The target was a DUF551 domain-containing protein from Coprococcus.

Target sequence: MKSSDTGNSAELIEMLRQDAVEKYKEEHGWIPTADRLPNQREFIESYVRSAYAAEFLATIEGADKATTLYYSQTGVWFDEQGEPYKVVAWMPLPERYKG

Starting minibinder sequence: MSARERKEARRFRLLKKMKKNPEIREAYEAIMDRLEEKAAEEGDVAAFFALLSAVNEEIDDALEEAFAEDGDEITEEQRAKVIERFRRIAEKIQ

Structure prediction before any mutation:
């Protein structure tokens, strides 16, 4: 931990921001695309044969509600009609109900 | 729309055309069955991801050769060629 007044304050603020991001992820599961995109394991685990792509919950920029979208191996988010979208956050689909 | 986005949209439309052809769809599903079996044996995620990418590109190439941009129809010769090419892909995964 750095001891300079300015460096200490900036490092503390960034550490608190990162801690809040981790708590949000733990509570809700949403991952901002600015933080990271799906990795190869997540892609393979969520792969949908009929779409040639992974499927995730996604928040489209400017949309009121979350939806599901396909995510291509080349990093494109698209819907069931093949239209691309800008996604600001995503998460894996929950497990199906096992009742 | 970016060039990547246009490519993915065309790919998805080709998949829809493929699904309308039962024999091609069956050959496609056989590829996916082999990939799923390979994934169950997977110990190297990066190697499997590269395999999936290569397989998808070969599928794309076969479909792009067979389907006209504007139509859903292909000739029987083109259909047989796609089916044979898909079967070869499935065999190479094993």
């Amino acid at each position: 931990m750095k001891s300079s007044d300015t460096g200490n304050s900036a490092e503390l603020i960034e550490m608190l921001r990162q801690d809040a991001v981790e708590k949000y992820k733990e509570e809700h599961g949403w991952i901002p695309t600015a933080d990271r995109l799906p990795n190869q394991r997540e892609f393979i685990e969520s792969y949908v044969r009929s779409a040639y792509a992974a499927e995730f919950l996604a928040t489209i920029e400017g949309a009121d509600k979350a939806t599901t979208l396909y995510y291509s191996q080349t990093g494109v988010w698209f819907d069931e009609q093949g239209e691309p979208y800008k996604v600001v956050a995503w998460m894996p689909l929950p497990e199906r109900y096992k009742g | 729309m970016s060039a990547r986005e246009r490519k993915e949209a065309r790919r998805f439309r080709l998949l829809k055309k493929m699904k309308k052809n039962p024999e091609i769809r069956e050959a496609y599903e056989a590829i996916m069955d082999r990939l799923e079996e390979k994934a169950a044996e997977e110990g190297d995620v990066a190697a499997f991801f590269a395999l999936l990418s290569a397989v998808n590109e070969e599928i794309d190439d076969a479909l792009e050769e067979a389907f006209a941009e504007d139509g859903d129809e292909i000739t029987e010769e083109q259909r047989a060629k796609v089916i044979e090419r898909f079967r070869r892909i499935a065999e190479k995964i094993q």

All structures and binding effects here were computed, and confirming them would take experiments.

The first design made two edits to the binder, p.Met1Arg + p.Phe12His, and gave a predicted loss in binding. Met1, in the N-terminal loop, had rested on target Pro84, while Phe12 in helix 1 had lain against target Ala51, Phe78 and the Glu80 to Gly82 loop. The variant could not be placed reliably on the target. A smaller, more polar histidine may have suited that patch poorly, but neither edit was tested alone. The starting binder remained the parent sequence, the best design so far and the base for further edits.

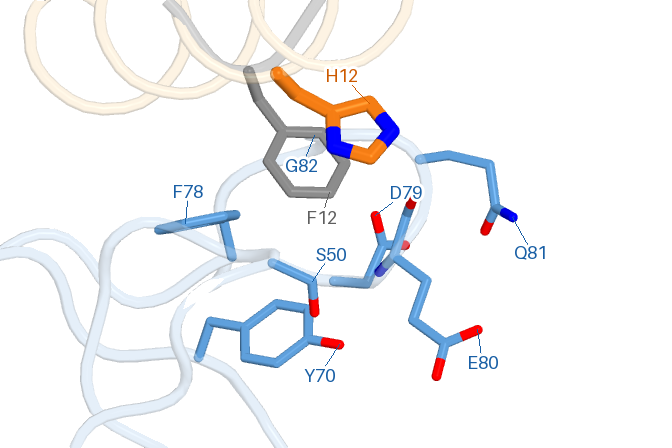
The p.Phe12His edit laid onto the parent's pose near target Tyr70, Phe78 and Glu80, with the old side chain gray, the new one orange and target residues blue. Throughout, dashed lines are the polar contacts of just the one model drawn; some don't hold up in repeat predictions, and the text doesn't count them.

With p.Glu5Asp + p.Asp60Leu, predicted binding was about the same, and the edits were not kept. In helix 1, Glu5 had touched target Val76 and Pro84; aspartate, one carbon shorter, reached only Pro84. Asp60 in helix 3 had grazed target Tyr52, and leucine found no lasting partner. Elsewhere, binder Met18 met Tyr52 while binder Phe12, Phe49 and Leu52 gave up some contacts.

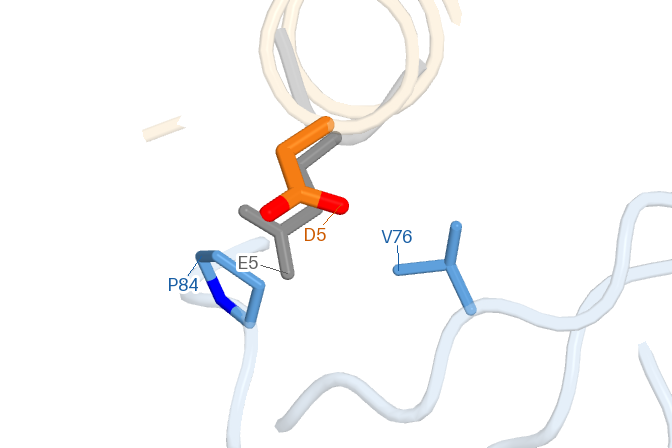
The p.Glu5Asp edit beside target Val76 and Pro84.

The design carrying p.Tyr28Ile + p.Asp60Leu was less likely to bind, by the model, and was dropped. Tyr28 in helix 2 had leaned on target Arg49 and Tyr52 and hydrogen-bonded to the Arg49 backbone. No dependable bound arrangement emerged for the variant. Because Leu60 had been tolerated in the previous design, suspicion fell on binder position 28, where a short, branched side chain probably could not replace a broad ring.

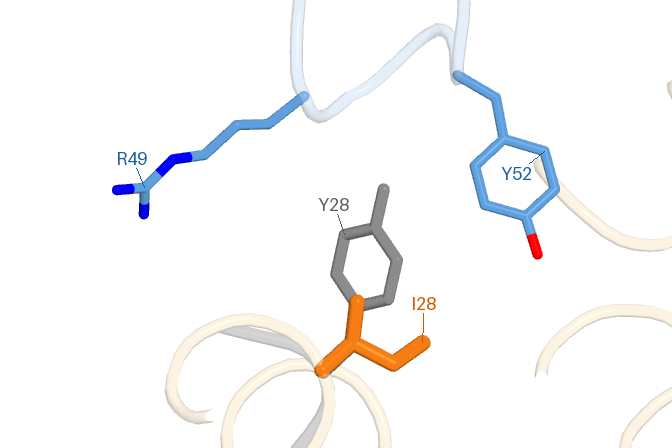
The p.Tyr28Ile edit laid onto the parent's pose, with target Arg49 and Tyr52.

The edit p.Met32Ile made no appreciable difference to predicted binding and was not adopted. Methionine and isoleucine at this helix 2 position both lay against target Arg49. Arginine offers a hydrocarbon stem as well as a charged tip, which may explain why either nonpolar neighbor served.

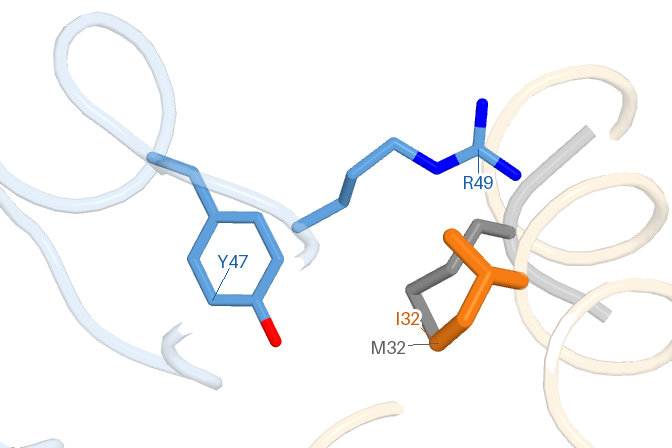
The p.Met32Ile edit near target Tyr47 and Arg49.

For p.Val45Thr, the prediction was level with the parent sequence, which stayed in place. Threonine has nearly the shape of valine, and it preserved the helix 3 contacts with target Gln40 and Arg41 while adding a hydrogen bond to Arg41. Binder Ser53 also bonded to target Gln73. Such bonds often merely replace bonds to water, a possible reason they brought no advantage.

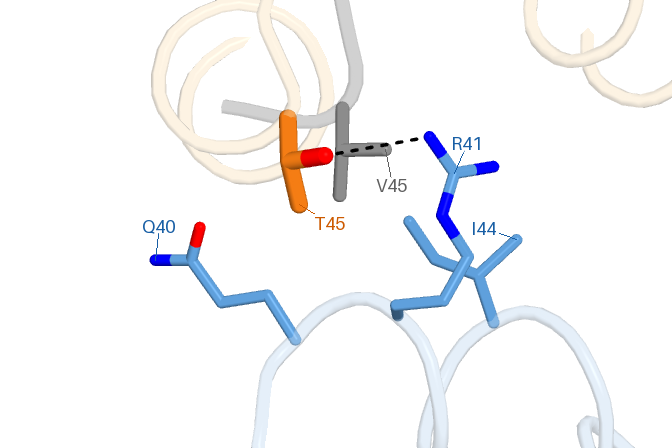
The p.Val45Thr edit with target Gln40, Arg41 and Ile44.

A predicted loss followed p.Lys19Glu, so lysine was retained. From helix 1, Lys19 had hydrogen-bonded to the backbone of target Ser50; with glutamate, the binder's placement became uncertain. Lysine can donate a hydrogen bond to a backbone carbonyl, whereas the shorter, negatively charged glutamate cannot. Losing that bond, reversing the charge, or both could have been responsible.

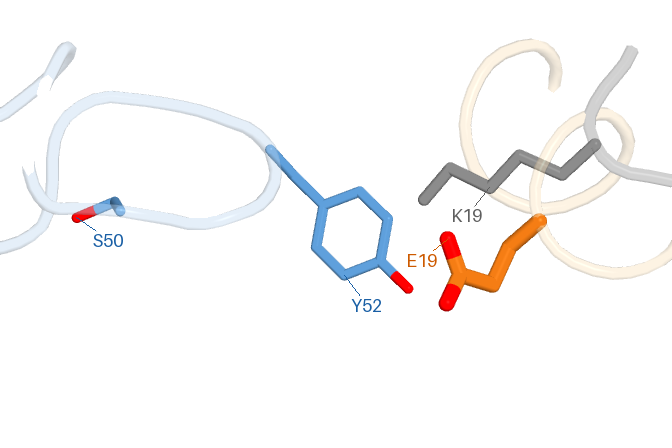
The p.Lys19Glu edit alongside target Ser50 and Tyr52.

Predicted binding held steady with p.Ile59Thr, which was not carried forward. Ile59 in helix 3 had pressed against target Tyr52, and the smaller, more polar threonine only brushed it. This particular contact with the ring therefore appeared to contribute little.

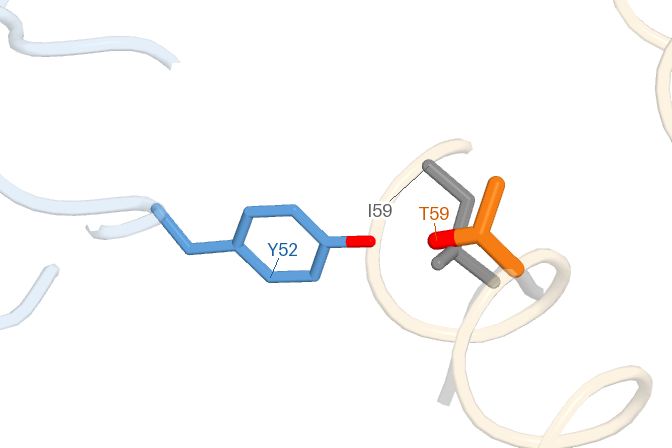
The p.Ile59Thr edit next to target Tyr52.

Two helix 1 edits, p.Glu5Lys + p.Leu15Met, produced neither a predicted gain nor a loss, and the parent sequence stood. Lys5 touched target Val76 and Pro84 just as glutamate had, suggesting that this contact depended on the side chain's carbon stretch more than its charge. At binder position 15, leucine's contact with target Tyr52 gave way to methionine's with target Ser50.

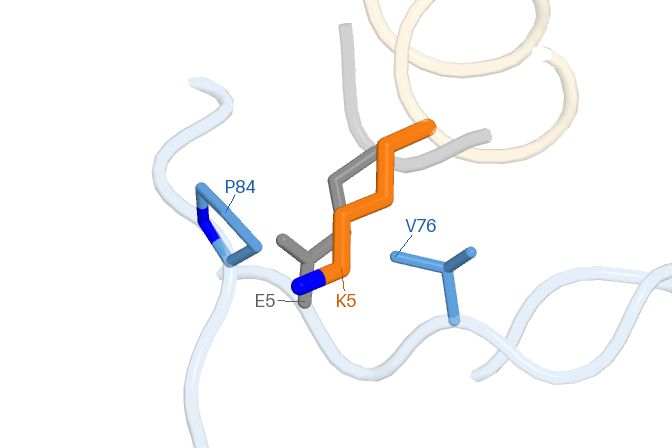
The p.Glu5Lys edit with target Val76 and Pro84.

The edit p.Tyr28Phe gave a predicted gain, and this design became the parent sequence. Removing the hydroxyl left the ring on target Tyr52 but ended its contacts with target Arg49, including the bond to that residue's backbone. Neighboring binder Glu29 picked up a backbone hydrogen bond with Arg49, while binder Leu52 lost touch with target Phe43. Taken with the earlier isoleucine variant, this suggested that the ring was the useful part of binder residue 28 and the hydroxyl was dispensable.

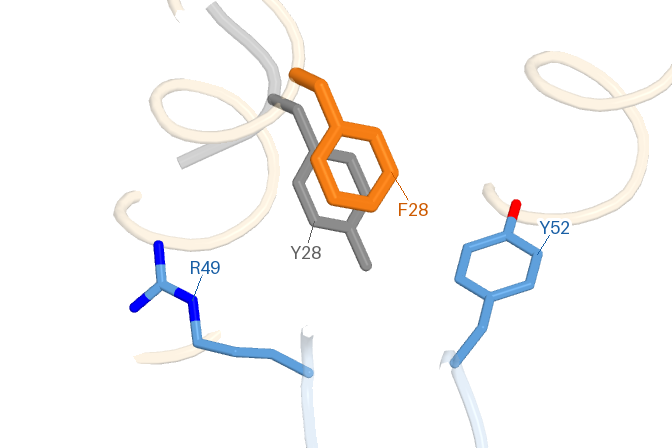
The p.Tyr28Phe edit beside target Arg49 and Tyr52.

With p.Glu29Asp + p.Phe48Leu, the binder was more likely to bind, by the model, and both edits entered the parent sequence. Asp29 in helix 2 kept glutamate's salt bridge and backbone hydrogen bond with target Arg49. Leu48 in helix 3 sat against target Ile44, as phenylalanine had. Binder Lys16 regained a bond to the target Glu80 backbone, and binder Phe49 lost its backbone bond to target Gln73. A shorter acid may have held the arginine at less cost in flexibility, but the contacts offered no clear explanation, and neither edit could be credited alone.

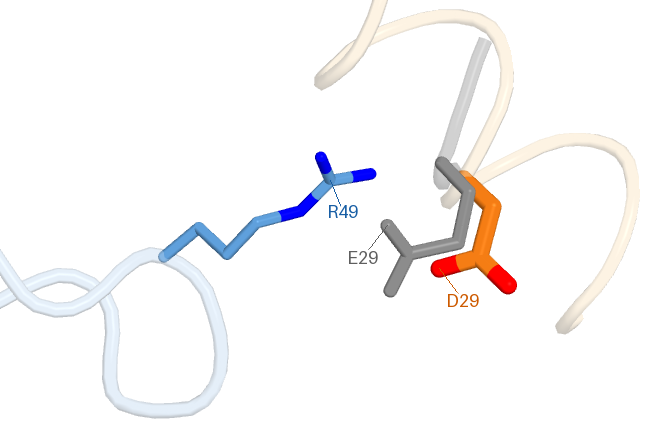
The p.Glu29Asp edit next to target Arg49.

Introducing p.Met32Asn left predicted binding essentially unchanged, so methionine stayed. Asparagine still lay against target Arg49. Binder Phe49 recovered its backbone bond to target Gln73, while binder Lys16 lost its bond to target Glu80 and binder Glu36 ceased packing against Arg49. Having accepted both a branched hydrophobe and a small amide, binder position 32 seemed permissive.

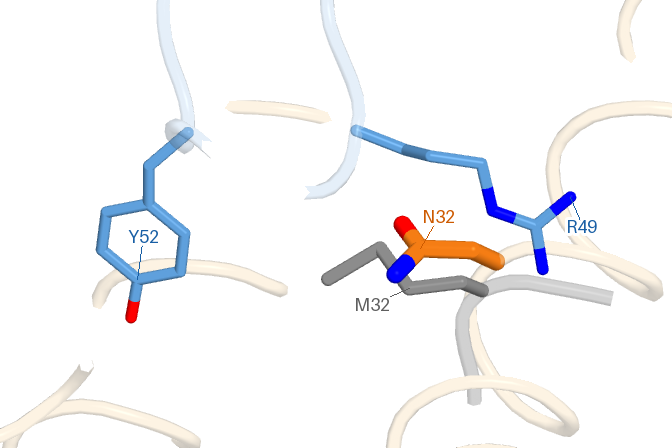
The p.Met32Asn edit near target Arg49 and Tyr52.

The pair p.Glu36His + p.Phe49Trp was about as likely to bind as the parent sequence, by the model, and was set aside. In helix 2, His36 still touched target Arg49 but lacked glutamate's salt bridge. In helix 3, Trp49 kept phenylalanine's contacts with target Gln40, Phe43 and Gln73 but not Ile44. Binder Lys16 and Asp29 also lost hydrogen bonds. The contacts did not reveal what offset these losses.

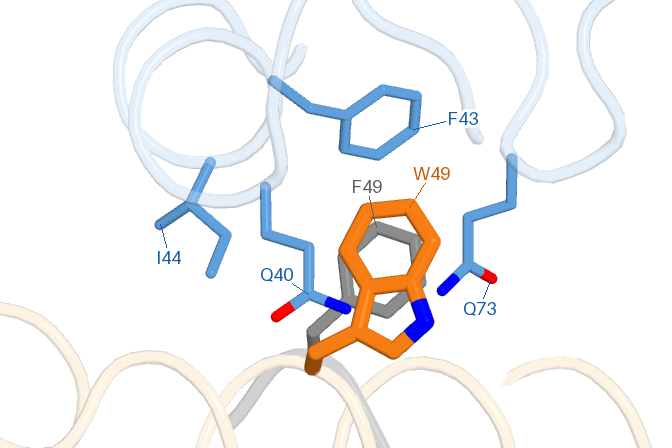
The p.Phe49Trp edit among target Gln40, Phe43, Ile44 and Gln73.

A large predicted gain came with p.Leu52Ile, which joined the parent sequence. Both isomers contacted target Tyr47 from helix 3, so the contact changes lay elsewhere. Binder Phe28 now reached target Arg49 and Ser50, binder Ser53 met target Gln73, and binder Leu15 left target Ala51. Isoleucine branches closer to the backbone than leucine, and that change of shape may have let helices 2 and 3 settle more closely onto the target.

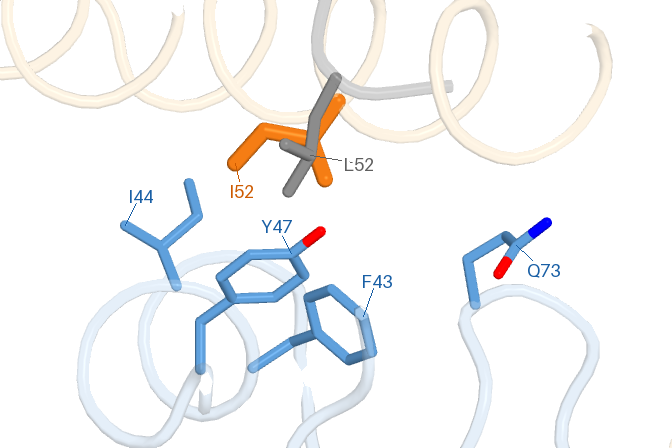
The p.Leu52Ile edit with target Phe43, Ile44, Tyr47 and Gln73.

The edit p.Glu36Leu made the binder far less likely to bind, by the model, and was rejected. Leucine touched target Arg49 but could not replace the salt bridge. Binder Phe28 lost Arg49, binder Ser53 lost target Gln73, and binder Asn56 lost its hydrogen bond to target Tyr47, although helix 1 added contacts. Since histidine had been tolerated here in an earlier pair, either leucine was especially unsuitable or the salt bridge mattered more once the binder carried Ile52.

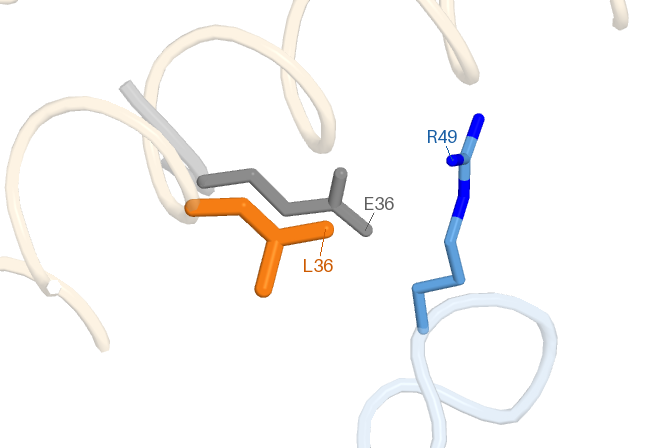
The p.Glu36Leu edit beside target Arg49.

Combining p.Phe49Trp + p.Thr75Ser brought a large predicted loss, and neither edit was kept. Binder position 75, in a loop, had no persistent target contact with either side chain. Trp49 touched the same target residues as phenylalanine: Gln40, Phe43 and Gln73. Helix 1 gained contacts, but binder Phe28 came away from target Arg49 and Ser50, and binder Asp29 lost its salt bridge. The bulkier ring may have disturbed the seating of helix 2.

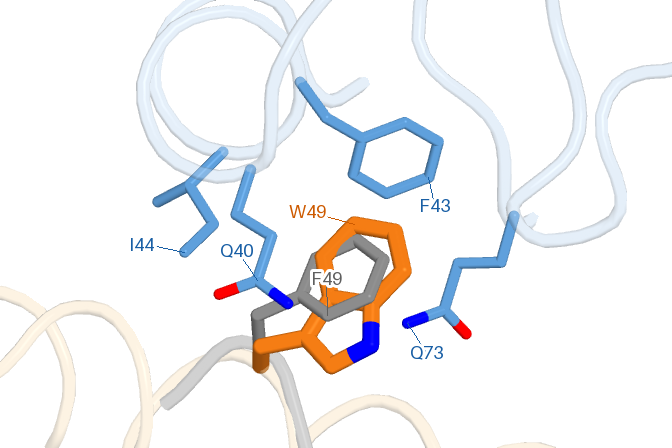
The p.Phe49Trp edit near target Gln40, Phe43, Ile44 and Gln73.

By the model, p.Glu5Gln + p.Phe49Trp was less likely to bind, leaving the parent sequence as it was. Gln5 held on to target Val76 but not Pro84, and Trp49 again kept phenylalanine's partners. Binder Ser53 and Asn56 stopped packing against target Gln73, while binder Leu35 and Ile52 reached target Tyr47 and Ile44, respectively. Position 5 of the binder had tolerated other changes, making tryptophan the likelier cause.

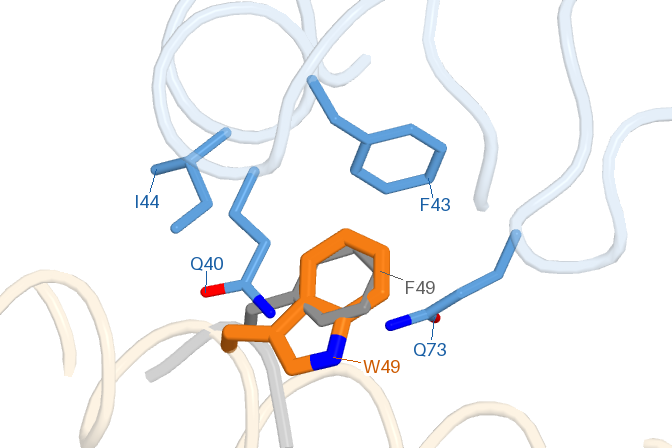
Target Gln40, Phe43, Ile44 and Gln73 around the p.Phe49Trp edit.

For p.Phe12Tyr, the result was a predicted loss, and phenylalanine was retained. Phe12 had nestled among target Ala51, Tyr70, Phe78, Glu80 and Gly82. Tyrosine kept only Phe78 of these and touched target Tyr52 instead. A hydroxyl needs both room and a hydrogen-bond partner, and this pocket may have lacked one or the other, displacing the ring.

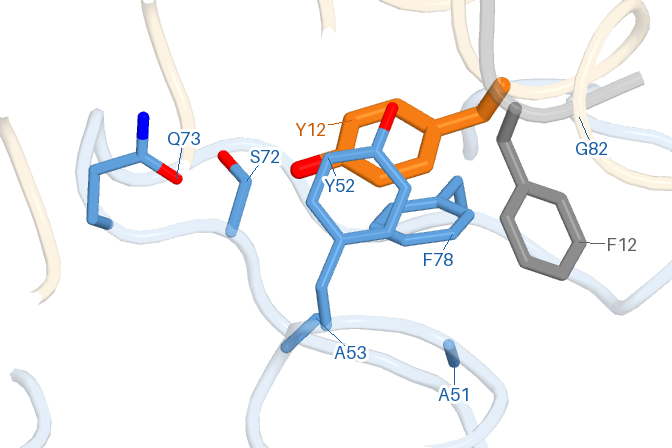
The p.Phe12Tyr edit with target residues including Ala51, Tyr52, Phe78 and Gly82.

The pair p.Glu36His + p.Phe49Trp, now made on the parent sequence containing Ile52, gave a large predicted loss and was discarded. His36 lost the salt bridge to target Arg49 and made no stable contact in its place. Trp49 kept phenylalanine's partners and added a backbone bond to target Gln73, but binder Phe28 parted from target Arg49 and Ser50, and binder Asp29 lost its salt bridge. The same pair had been neutral with Leu52 in the binder, so tolerance on one parent did not carry over to the next.

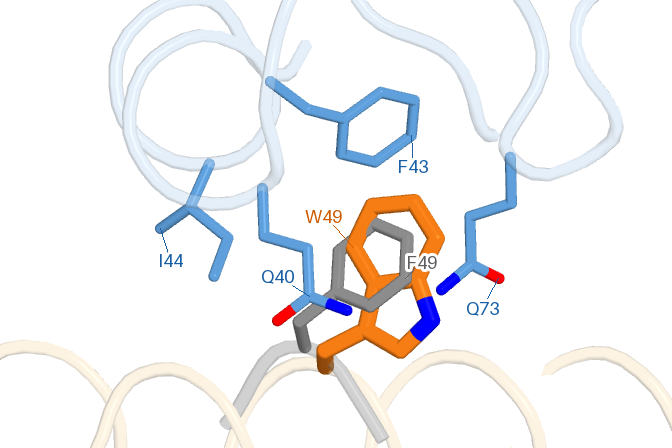
The p.Phe49Trp edit beside target Gln40, Phe43, Ile44 and Gln73.

On its own, p.Phe49Trp left the binder far less likely to bind, by the model, and was not adopted. The ring still met target Gln40, Phe43 and Gln73, and helix 1 gained contacts. However, binder Phe28 lost target Arg49 and Ser50, and binder Ser53 lost Gln73, the very contacts that had arrived with Ile52. Tryptophan alone was thus enough for a large predicted loss on this parent, perhaps because the closer fit left no room for it. Why the loss was milder alongside p.Glu5Gln remained unclear.

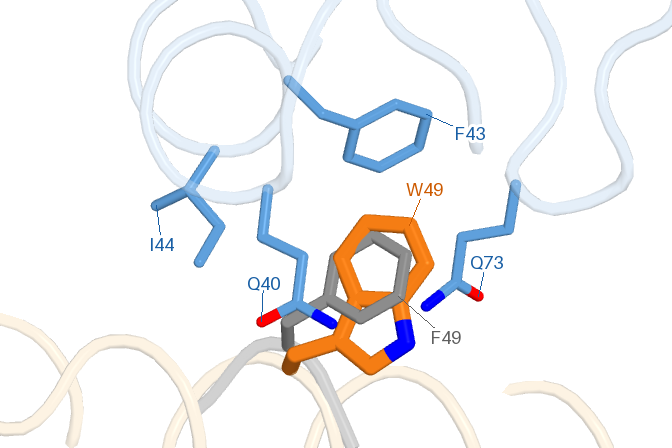
The single p.Phe49Trp edit with target Gln40, Phe43, Ile44 and Gln73.

The best design overall carried p.Tyr28Phe + p.Glu29Asp + p.Phe48Leu + p.Leu52Ile, together a large predicted gain over the starting binder.

Final sequence: MSARERKEARRFRLLKKMKKNPEIREAFDAIMDRLEEKAAEEGDVAALFALISAVNEEIDDALEEAFAEDGDEITEEQRAKVIERFRRIAEKIQ

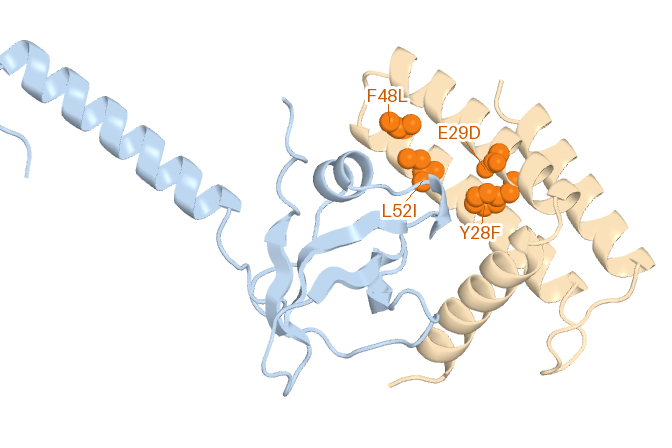
The whole final complex, with the target pale blue, the binder pale orange and side chains that differ from the start as orange spheres.

The predictions favored a binder that engaged this target with three helices. On helix 1, they favored Phe12 in the pocket around target Tyr70 and Phe78, and Lys19 as a donor to the target Ser50 backbone. On helix 2, they favored a plain aromatic ring at position 28 against target Arg49, Ser50 and Tyr52, with acids at binder positions 29, 33 and 36 surrounding Arg49, although Asp33 was never varied. On helix 3, the preferred set was Leu48 against target Ile44 (introduced only together with binder Asp29), Phe49 against target Gln40, Phe43 and Gln73, and above all Ile52 against target Tyr47. Binder Asn56 added hydrogen bonds to target Tyr47, Tyr52 and Gln73, but its importance went untested.

Binder positions 5, 15, 32, 45, 59 and 60 accepted substitutions on earlier parents without predicted benefit. The predictions argued against a polar ring at binder position 12, an acid at 19 and probably the removal of the ring at 28. Once Ile52 was in place, they also argued against leucine in place of the acid at 36 and against enlarging Phe49 to tryptophan.